The starting design is an antibody Fv that sits against a bacterial mRNA interferase, reaching it with loops from both chains. All structures and binding outcomes here are computed predictions, and none comes from an experiment.

Target: MSLARGTVVLVDLEPTRGHEQQGTRPCVVVSDAAVNSNQRFPLIAVVPVTGTPAPGALYPALAPGASGLSKPSTALVDQVRSIDKQRIRRRYGQVSAAELEAIDNGLCLYLGLDPDP

Starting design: VH: EVQLVESGGGLVQPGGSLRLSCAASGFTFSDYVMNWVRQAPGKGLEWVGEIISSAGVGTTHYAESVKGRFTISRDDSKNSLYLQMNSLKTEDTAVYYCARDNNYVYYESGSDNKKNPWGQGTTVTVSS VL: DIVMTQTPLSLSVTPGQPASISCKSSQSYVDDAIELKVNWVLQKPGQSPQRLIYETSNRDSGVPDRFSGSGSGTDFTLKISRVEAEDVGVYYCMQEHYHLTFGQGTKLEIK

Modelled complex:
Amino acid sequence: MSLARGTVVLVDLEPTRGHEQQGTRPCVVVSDAAVNSNQRFPLIAVVPVTGTPAPGALYPALAPGASGLSKPSTALVDQVRSIDKQRIRRRYGQVSAAELEAIDNGLCLYLGLDPDP
Amino acid sequence: EVQLVESGGGLVQPGGSLRLSCAASGFTFSDYVMNWVRQAPGKGLEWVGEIISSAGVGTTHYAESVKGRFTISRDDSKNSLYLQMNSLKTEDTAVYYCARDNNYVYYESGSDNKKNPWGQGTTVTVSS
Amino acid sequence: DIVMTQTPLSLSVTPGQPASISCKSSQSYVDDAIELKVNWVLQKPGQSPQRLIYETSNRDSGVPDRFSGSGSGTDFTLKISRVEAEDVGVYYCMQEHYHLTFGQGTKLEIK
Repeated sequence: MSLARGTVVLVDLEPTRGHEQQGTRPCVVVSDAAVNSNQRFPLIAVVPVTGTPAPGALYPALAPGASGLSKPSTALVDQVRSIDKQRIRRRYGQVSAAELEAIDNGLCLYLGLDPDP
Repeated sequence: EVQLVESGGGLVQPGGSLRLSCAASGFTFSDYVMNWVRQAPGKGLEWVGEIISSAGVGTTHYAESVKGRFTISRDDSKNSLYLQMNSLKTEDTAVYYCARDNNYVYYESGSDNKKNPWGQGTTVTVSS
Repeated sequence: DIVMTQTPLSLSVTPGQPASISCKSSQSYVDDAIELKVNWVLQKPGQSPQRLIYETSNRDSGVPDRFSGSGSGTDFTLKISRVEAEDVGVYYCMQEHYHLTFGQGTKLEIK
């Protein structure tokens, strides 16, 4: 089963440690579609989502609606995480292209990558 | 139209084994989380377990009361869900239903054109 | 697990009168980006369960408009504006956010 970048999924994040986001939470898929569709590769990268607002380039806002989110939400880019595909419990919709771009910019900032190579 | 048809129920002694089947039609079976739910005589509905995917190794979760004794599997090429029940106890006596999970965001895929995600049930009686 | 608690557990109604069933969840997820939603299921005598309401307020196809669901947070309600004889059975609230968990059931009878 293939997941596009920007797909919101419900993920079981337990067990966790420290300041990691806990529980079963919505996340945005950020790994490339070719990685996500590869049946021999069990891992995908996700960015957890919270319903608590937060400002800043690492915390892009996500709108409810087509994404499946119930209310205005925040991507937690600084908690980007590799997970086994088997942790995915539900699949929802897509964030907007503008929202995914904001997440990408946050990832570049967080990871020290050049957004305009 | 969504249809789920359970089979394989019967009378079995405590400690015995039984395998239930659920035949699915009317939707893209491989896209859905599938569940087993049971109802003991005169009691309410009780979740037994789920299976999320068959992509090689499907993820399963179980109610504590059946963990270690029951195994859920699926065969997406046959649109079939299975429940292997081992070490059966008298408290496992129930009608067993298969149920399709509601996929909130994928309603536009046409899965929403049917009302009932439940099968008709198959009866398991565990008695000496 | 998310515990679902229904009240009342038994309800006897004169035909044509309204009925209301309450369901309370142990968790709300109000601060989460995905809030808890509740389904309502009717099991008529001798039959398998039949879903009436999904995602708190949406009627399934073929369900009469006298059935309505509402609620948010931890508090959810099924209302029947005018009870009819075919409405008898056991009503369950349930959630599917984390596994499937069910209320105890509310038996509706005609008085």

Binder residues carry H: for the heavy chain or L: for the light, target residues have no prefix, and numbering is sequential along each chain.

CDR-L1 lies along the target loop containing S70, with L:I34 in a hydrophobic patch and L:D32 paired with R25. CDR-L3 meets the strand residues L10, R89 and R90. From the heavy chain, H:E50 and H:D101 form salt bridges with R89 and R90 respectively, while H:T59 engages Q86. Each design is compared with the parent sequence, the best one so far.

## Design 1: L:E35→L

L:E35 rests against S70 and hydrogen-bonds to it through its own backbone. In summary, L:E35→L is a predicted setback. The variant has no reliable pose, but leucine may be a poor neighbour for a polar loop residue.

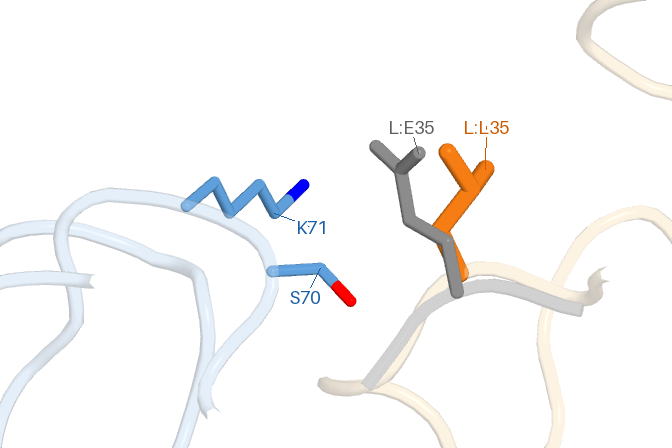
L:E35→L is overlaid on the parent pose, with the old side chain gray, the new one orange, and target residues S70 and K71 blue. In every panel, a dashed line is a polar contact in that particular model; the text follows the consensus of the predictions, so the two can differ.

## Design 2: L:D31→P

L:D31, in CDR-L1, only grazes G51 and K71. The proline variant is predicted to bind the target worse. Its placement is uncertain, though proline's restricted backbone could distort the loop that carries the neighbouring contacts.

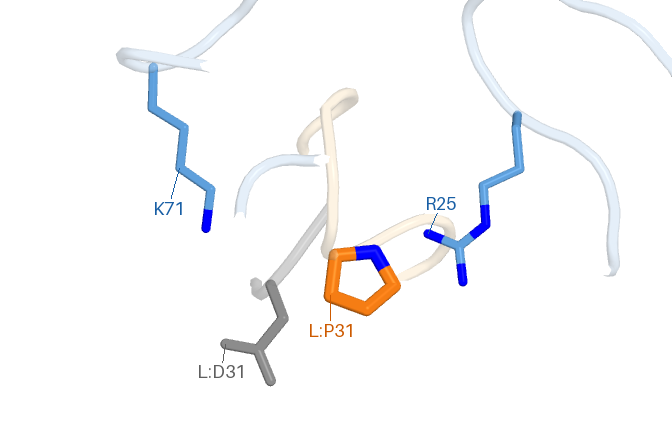
L:D31→P is overlaid on the parent pose near R25 and K71.

## Design 3: L:H97→V

L:H97, in CDR-L3, leans on L10. The computed verdict on valine is a loss. Its backbone hydrogen-bonds to R90 and Y92, L:Y98 takes up L10, and H:H61 bonds to the backbone of Q86 and I88. However, H:T59 loses its packing against Q86, as does L:E35 against S70, which may outweigh the additions.

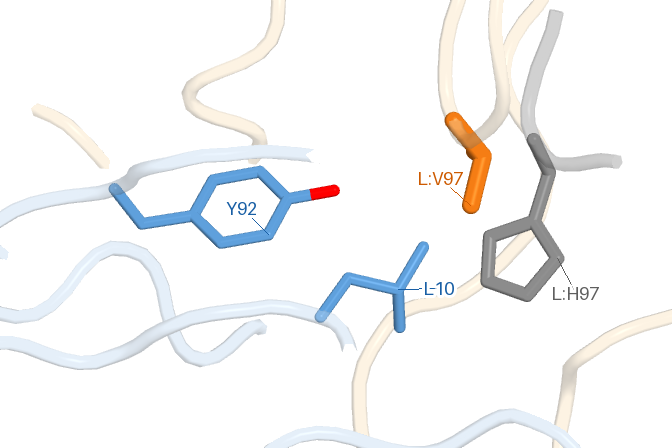
L:H97→V is shown with L10 and Y92.

## Design 4: L:A33→R and L:I34→A

L:A33 shares a backbone hydrogen bond with S70, and L:I34 nestles among P26, L69 and Y92. Together the mutations are a large predicted setback, leaving no dependable pose. Arginine may crowd the loop while alanine underfills the patch, but their effects cannot be separated.

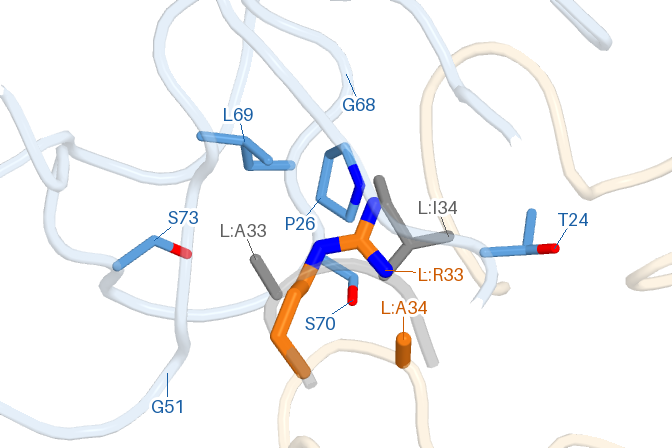
L:A33→R and L:I34→A are shown with P26, L69 and S70.

## Design 5: L:I34→Y and L:E35→Y

Tyrosines replace both the isoleucine in that patch and the glutamate beside S70. This variant is expected to bind far worse. Its contacts are unresolved, but two aromatic rings may be more than this closely fitted stretch can accommodate.

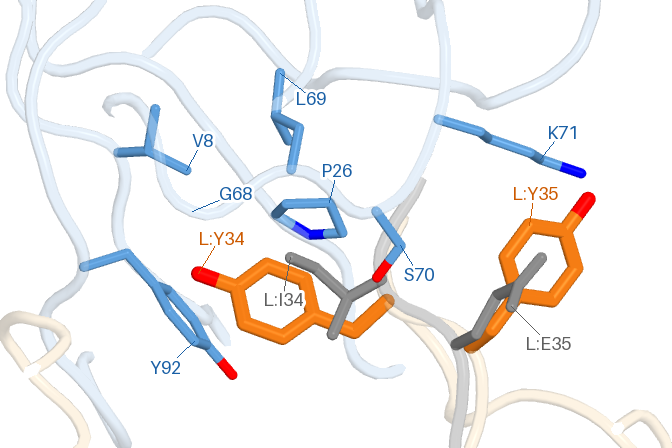
L:I34→Y and L:E35→Y are overlaid on the parent pose near P26, S70 and Y92.

## Design 6: L:D31→L

Leucine replaces the aspartate that brushes G51 and K71. The prediction is a loss, with no trustworthy pose. Taken with proline, this suggests that the position prefers a polar side chain despite its light contact.

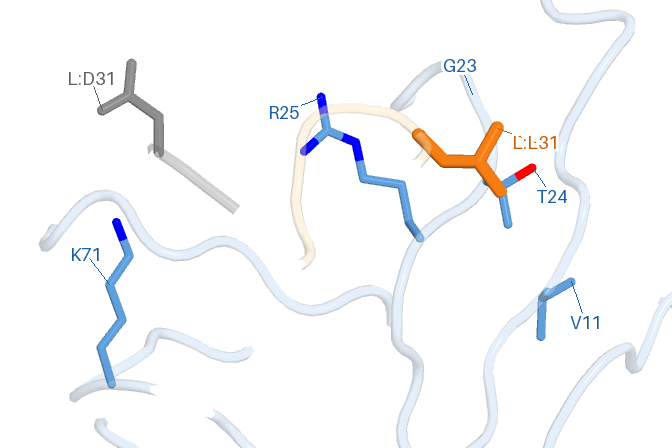
L:D31→L is overlaid on the parent pose near T24, R25 and K71.

## Design 7: H:Y104→A and L:D31→K

H:Y104, in CDR-H3, lies against Y92, while L:D31 sits at the edge of G51 and K71. The pair amounts to a predicted setback. No firm pose emerges; either the missing aromatic ring or a long positive side chain near R25 and K71 could be responsible.

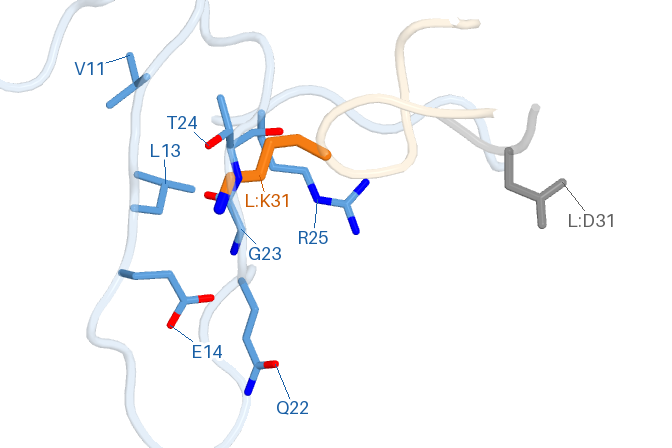
L:D31→K is overlaid on the parent pose near E14, T24 and R25.

## Design 8: H:V105→G and L:I34→G

H:V105, in CDR-H3, skims R91, Y92 and G93, whereas L:I34 fills the hydrophobic patch. The double glycine variant binds worse in the prediction and cannot be placed reliably. Removing side chains probably costs packing and loosens the loops, although neither mutation is tested alone.

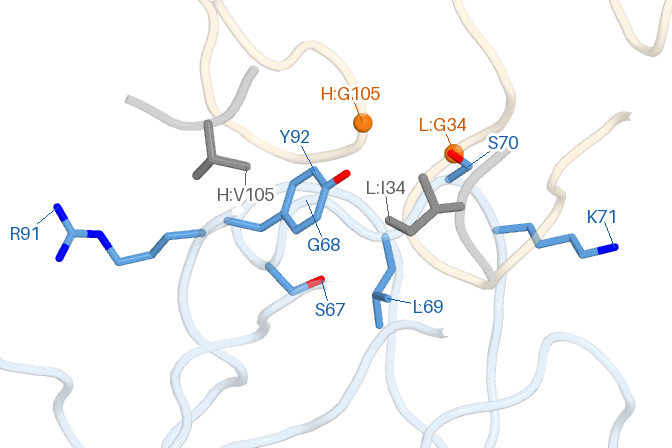
H:V105→G and L:I34→G are overlaid on the parent pose near L69, R91 and Y92.

## Design 9: H:V105→W

Here the valine bordering R91, Y92 and G93 becomes tryptophan. The computed verdict is a large loss. Without a credible pose the cause is uncertain, but a lightly touching residue need not have room around it for an indole ring.

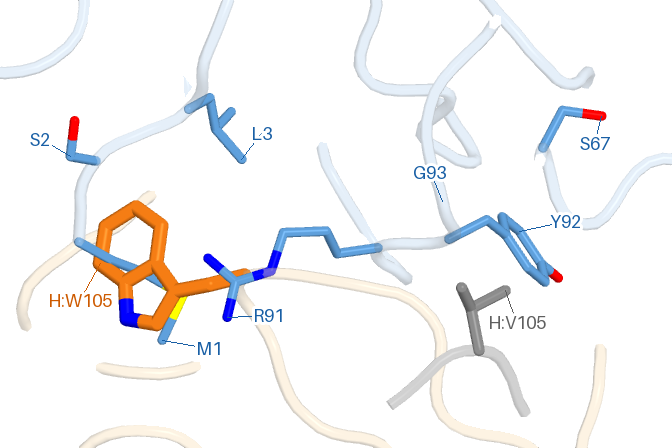
H:V105→W is overlaid on the parent pose near R91, Y92 and G93.

## Design 10: L:A33→I

L:A33 holds S70 backbone to backbone. Isoleucine is a predicted setback, and its pose is unsettled. Although the hydrogen bond needs no side chain, a bulky one may keep the backbones apart, an explanation that also fits the arginine in design 4.

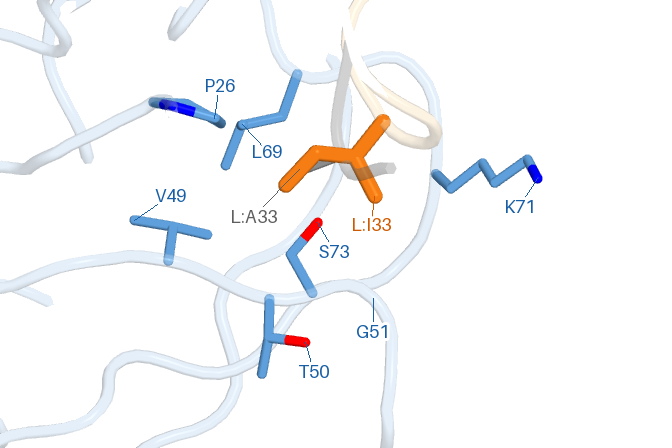
L:A33→I is shown with P26, V49, T50 and L69.

## Design 11: L:D31→S

Serine now replaces the aspartate lying loosely by G51 and K71. The variant is predicted to bind better and becomes the parent sequence. L:S31 lightly touches L10, T24 and P26, while new hydrogen bonds join the H:G58 backbone to Q86 and L:H97 to Y92. Being small, polar and uncharged, serine may let the loop settle in a way that aspartate, proline, leucine and lysine do not.

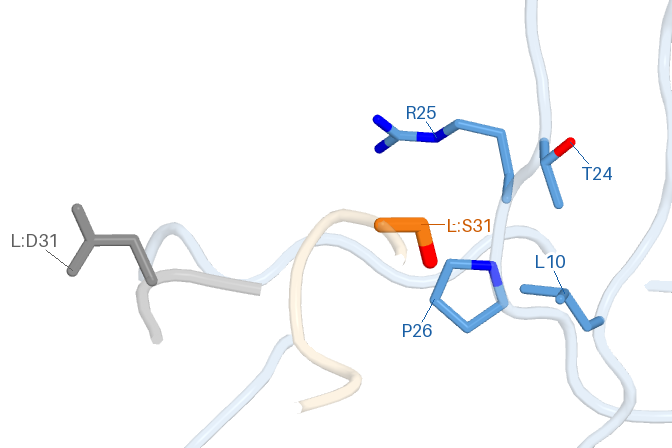
L:D31→S is shown near L10, T24, R25 and P26, with the old binder overlaid on the new pose.

## Design 12: H:D101→N and L:H99→G

In the new parent sequence, H:D101 has no consistent target contact, and L:H99 in CDR-L3 only brushes R89. The predicted verdict is a gain, so both mutations are carried forward. H:N101 just reaches R90, and L:G99 stays marginally in touch with R89. These faint contacts do not explain the gain, and neither mutation can be credited alone.

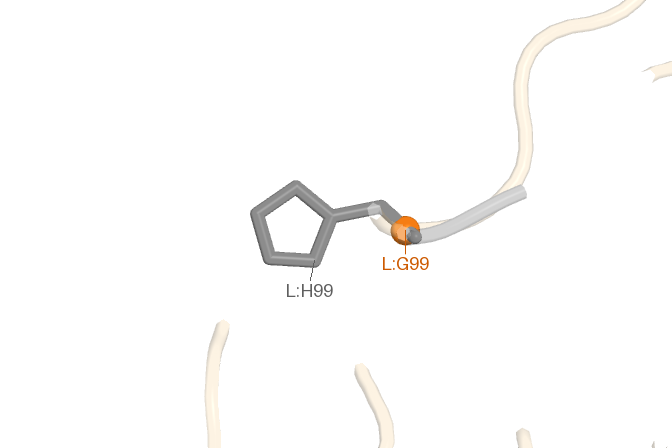
L:H99→G is shown with the old binder overlaid on the new pose.

## Design 13: H:D31→L and L:H97→K

The backbone of H:D31, in CDR-H1, hydrogen-bonds to R91, and L:H97 bonds to Y92. The combination is a large predicted setback. H:L31 keeps the R91 bond and joins H:S30 against M1, while CDR-H2 adds contacts with R91 and Q86. L:K97 bonds to Y92 through its backbone instead, and L:V30 leaves L10. Losing the histidine's bond and placing a positive charge near R90 may hurt, but the heavy-chain mutation could also contribute.

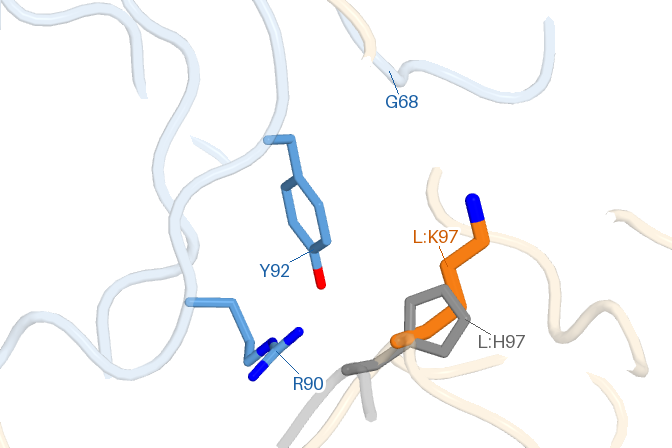
L:H97→K is shown with G68, R90 and Y92.

## Design 14: H:I52→M

H:I52, in CDR-H2, presses against I88 and R89. The methionine variant is expected to bind worse. It retains only R89, and the pose shifts, suggesting that branched isoleucine braces this surface better than a flexible chain does.

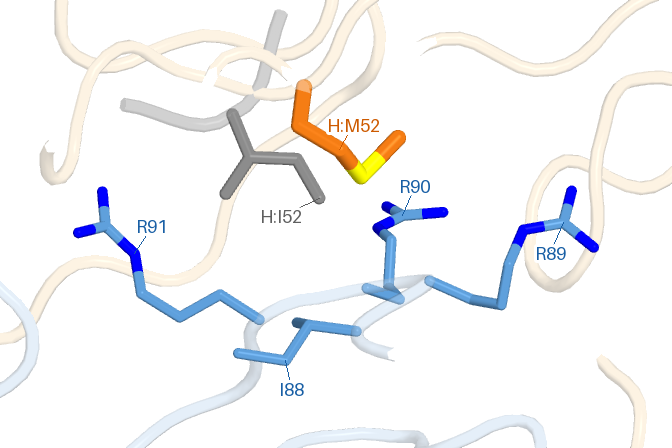
H:I52→M is shown with I88, R89, R90 and R91.

## Design 15: H:G58→S

H:G58, also in CDR-H2, makes a backbone hydrogen bond to Q86. The computed verdict on serine is neutral, and the parent sequence stays. H:S58 merely grazes Q86. H:A55 gains a backbone bond with M1 and H:V57 meets K85, but H:D31 loses its R91 bond and H:I52 its packing on I88. The changes appear to cancel.

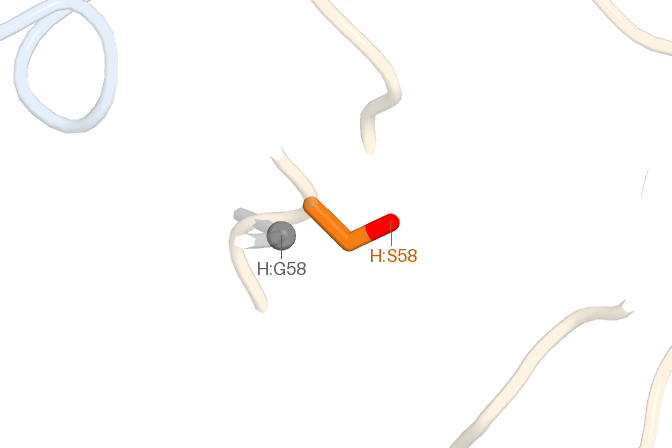
H:G58→S is shown with the old binder overlaid on the new pose.

## Design 16: L:I34→M

In the parent sequence, L:I34 sits against P26 and Y92. Methionine is a predicted setback. It keeps both partners and adds L69, while L:S31 meets R25 and L:E96 packs against R90, but L:Y98 loses its hydrogen bond to R89. That loss, or the cost of ordering a flexible side chain, may outweigh the extra packing.

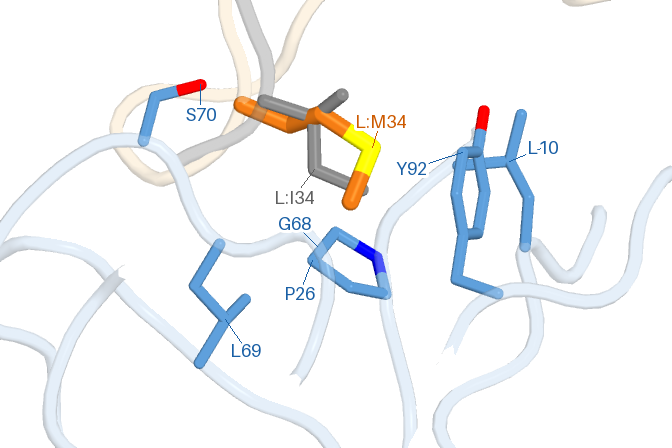
L:I34→M is shown with P26, L69 and Y92.

## Design 17: H:S53→L

H:S53, in CDR-H2, makes only glancing contact with M1. The leucine variant is predicted to bind better, and the mutation is kept. H:L53 lies against L3 and K85, and neighbouring H:I52 now reaches R91. Leucine probably covers nonpolar surface, including the hydrocarbon stem of K85, that serine leaves exposed.

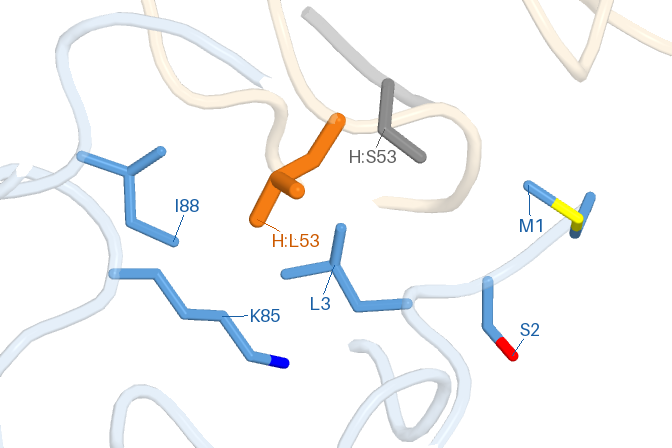
H:S53→L is shown with M1, L3, K85 and I88.

## What the target wants from a binder

Design 17 ranks best overall, with predicted binding far better than that of the starting design. It combines L:D31→S, H:D101→N, L:H99→G and H:S53→L.

Final design: VH: EVQLVESGGGLVQPGGSLRLSCAASGFTFSDYVMNWVRQAPGKGLEWVGEIILSAGVGTTHYAESVKGRFTISRDDSKNSLYLQMNSLKTEDTAVYYCARNNNYVYYESGSDNKKNPWGQGTTVTVSS VL: DIVMTQTPLSLSVTPGQPASISCKSSQSYVSDAIELKVNWVLQKPGQSPQRLIYETSNRDSGVPDRFSGSGSGTDFTLKISRVEAEDVGVYYCMQEHYGLTFGQGTKLEIK

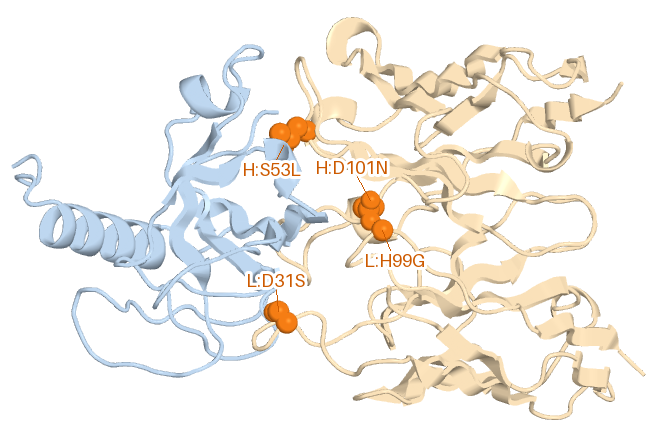
The final complex shows the target in pale blue, the binder in pale orange, and side chains that differ from the start as orange spheres.

The predictions favor a compact CDR-L1 along the target's S70 loop. That means small, neutral serine at L:31, alanine at L:33 where the backbones meet, isoleucine at L:34 against P26 and Y92, and glutamate over leucine at L:35. In CDR-L3, the favored arrangement is polar, with L:H97 bonding to Y92, L:Y98 to R89 and the L:E96 backbone to R90.

On the heavy chain, they favor branched hydrophobic residues in CDR-H2: H:I52 against I88, R89 and R91, and H:L53 against L3 and K85. H:T59 and H:H61 add hydrogen bonds to the backbone at K85 and Q86, and aromatic H:Y104 covers G68 and Y92. H:N101, which packs against R90 in the final complex, is supported only as a pair with L:G99, while H:58 accepts glycine or serine.

The predictions argue against bulk at L:33 or H:105, proline or leucine at L:31, valine at L:97, and methionine in place of L:I34 or H:I52. Several variants add contacts yet rank lower, so a side chain's fit appears to matter more than how much it touches.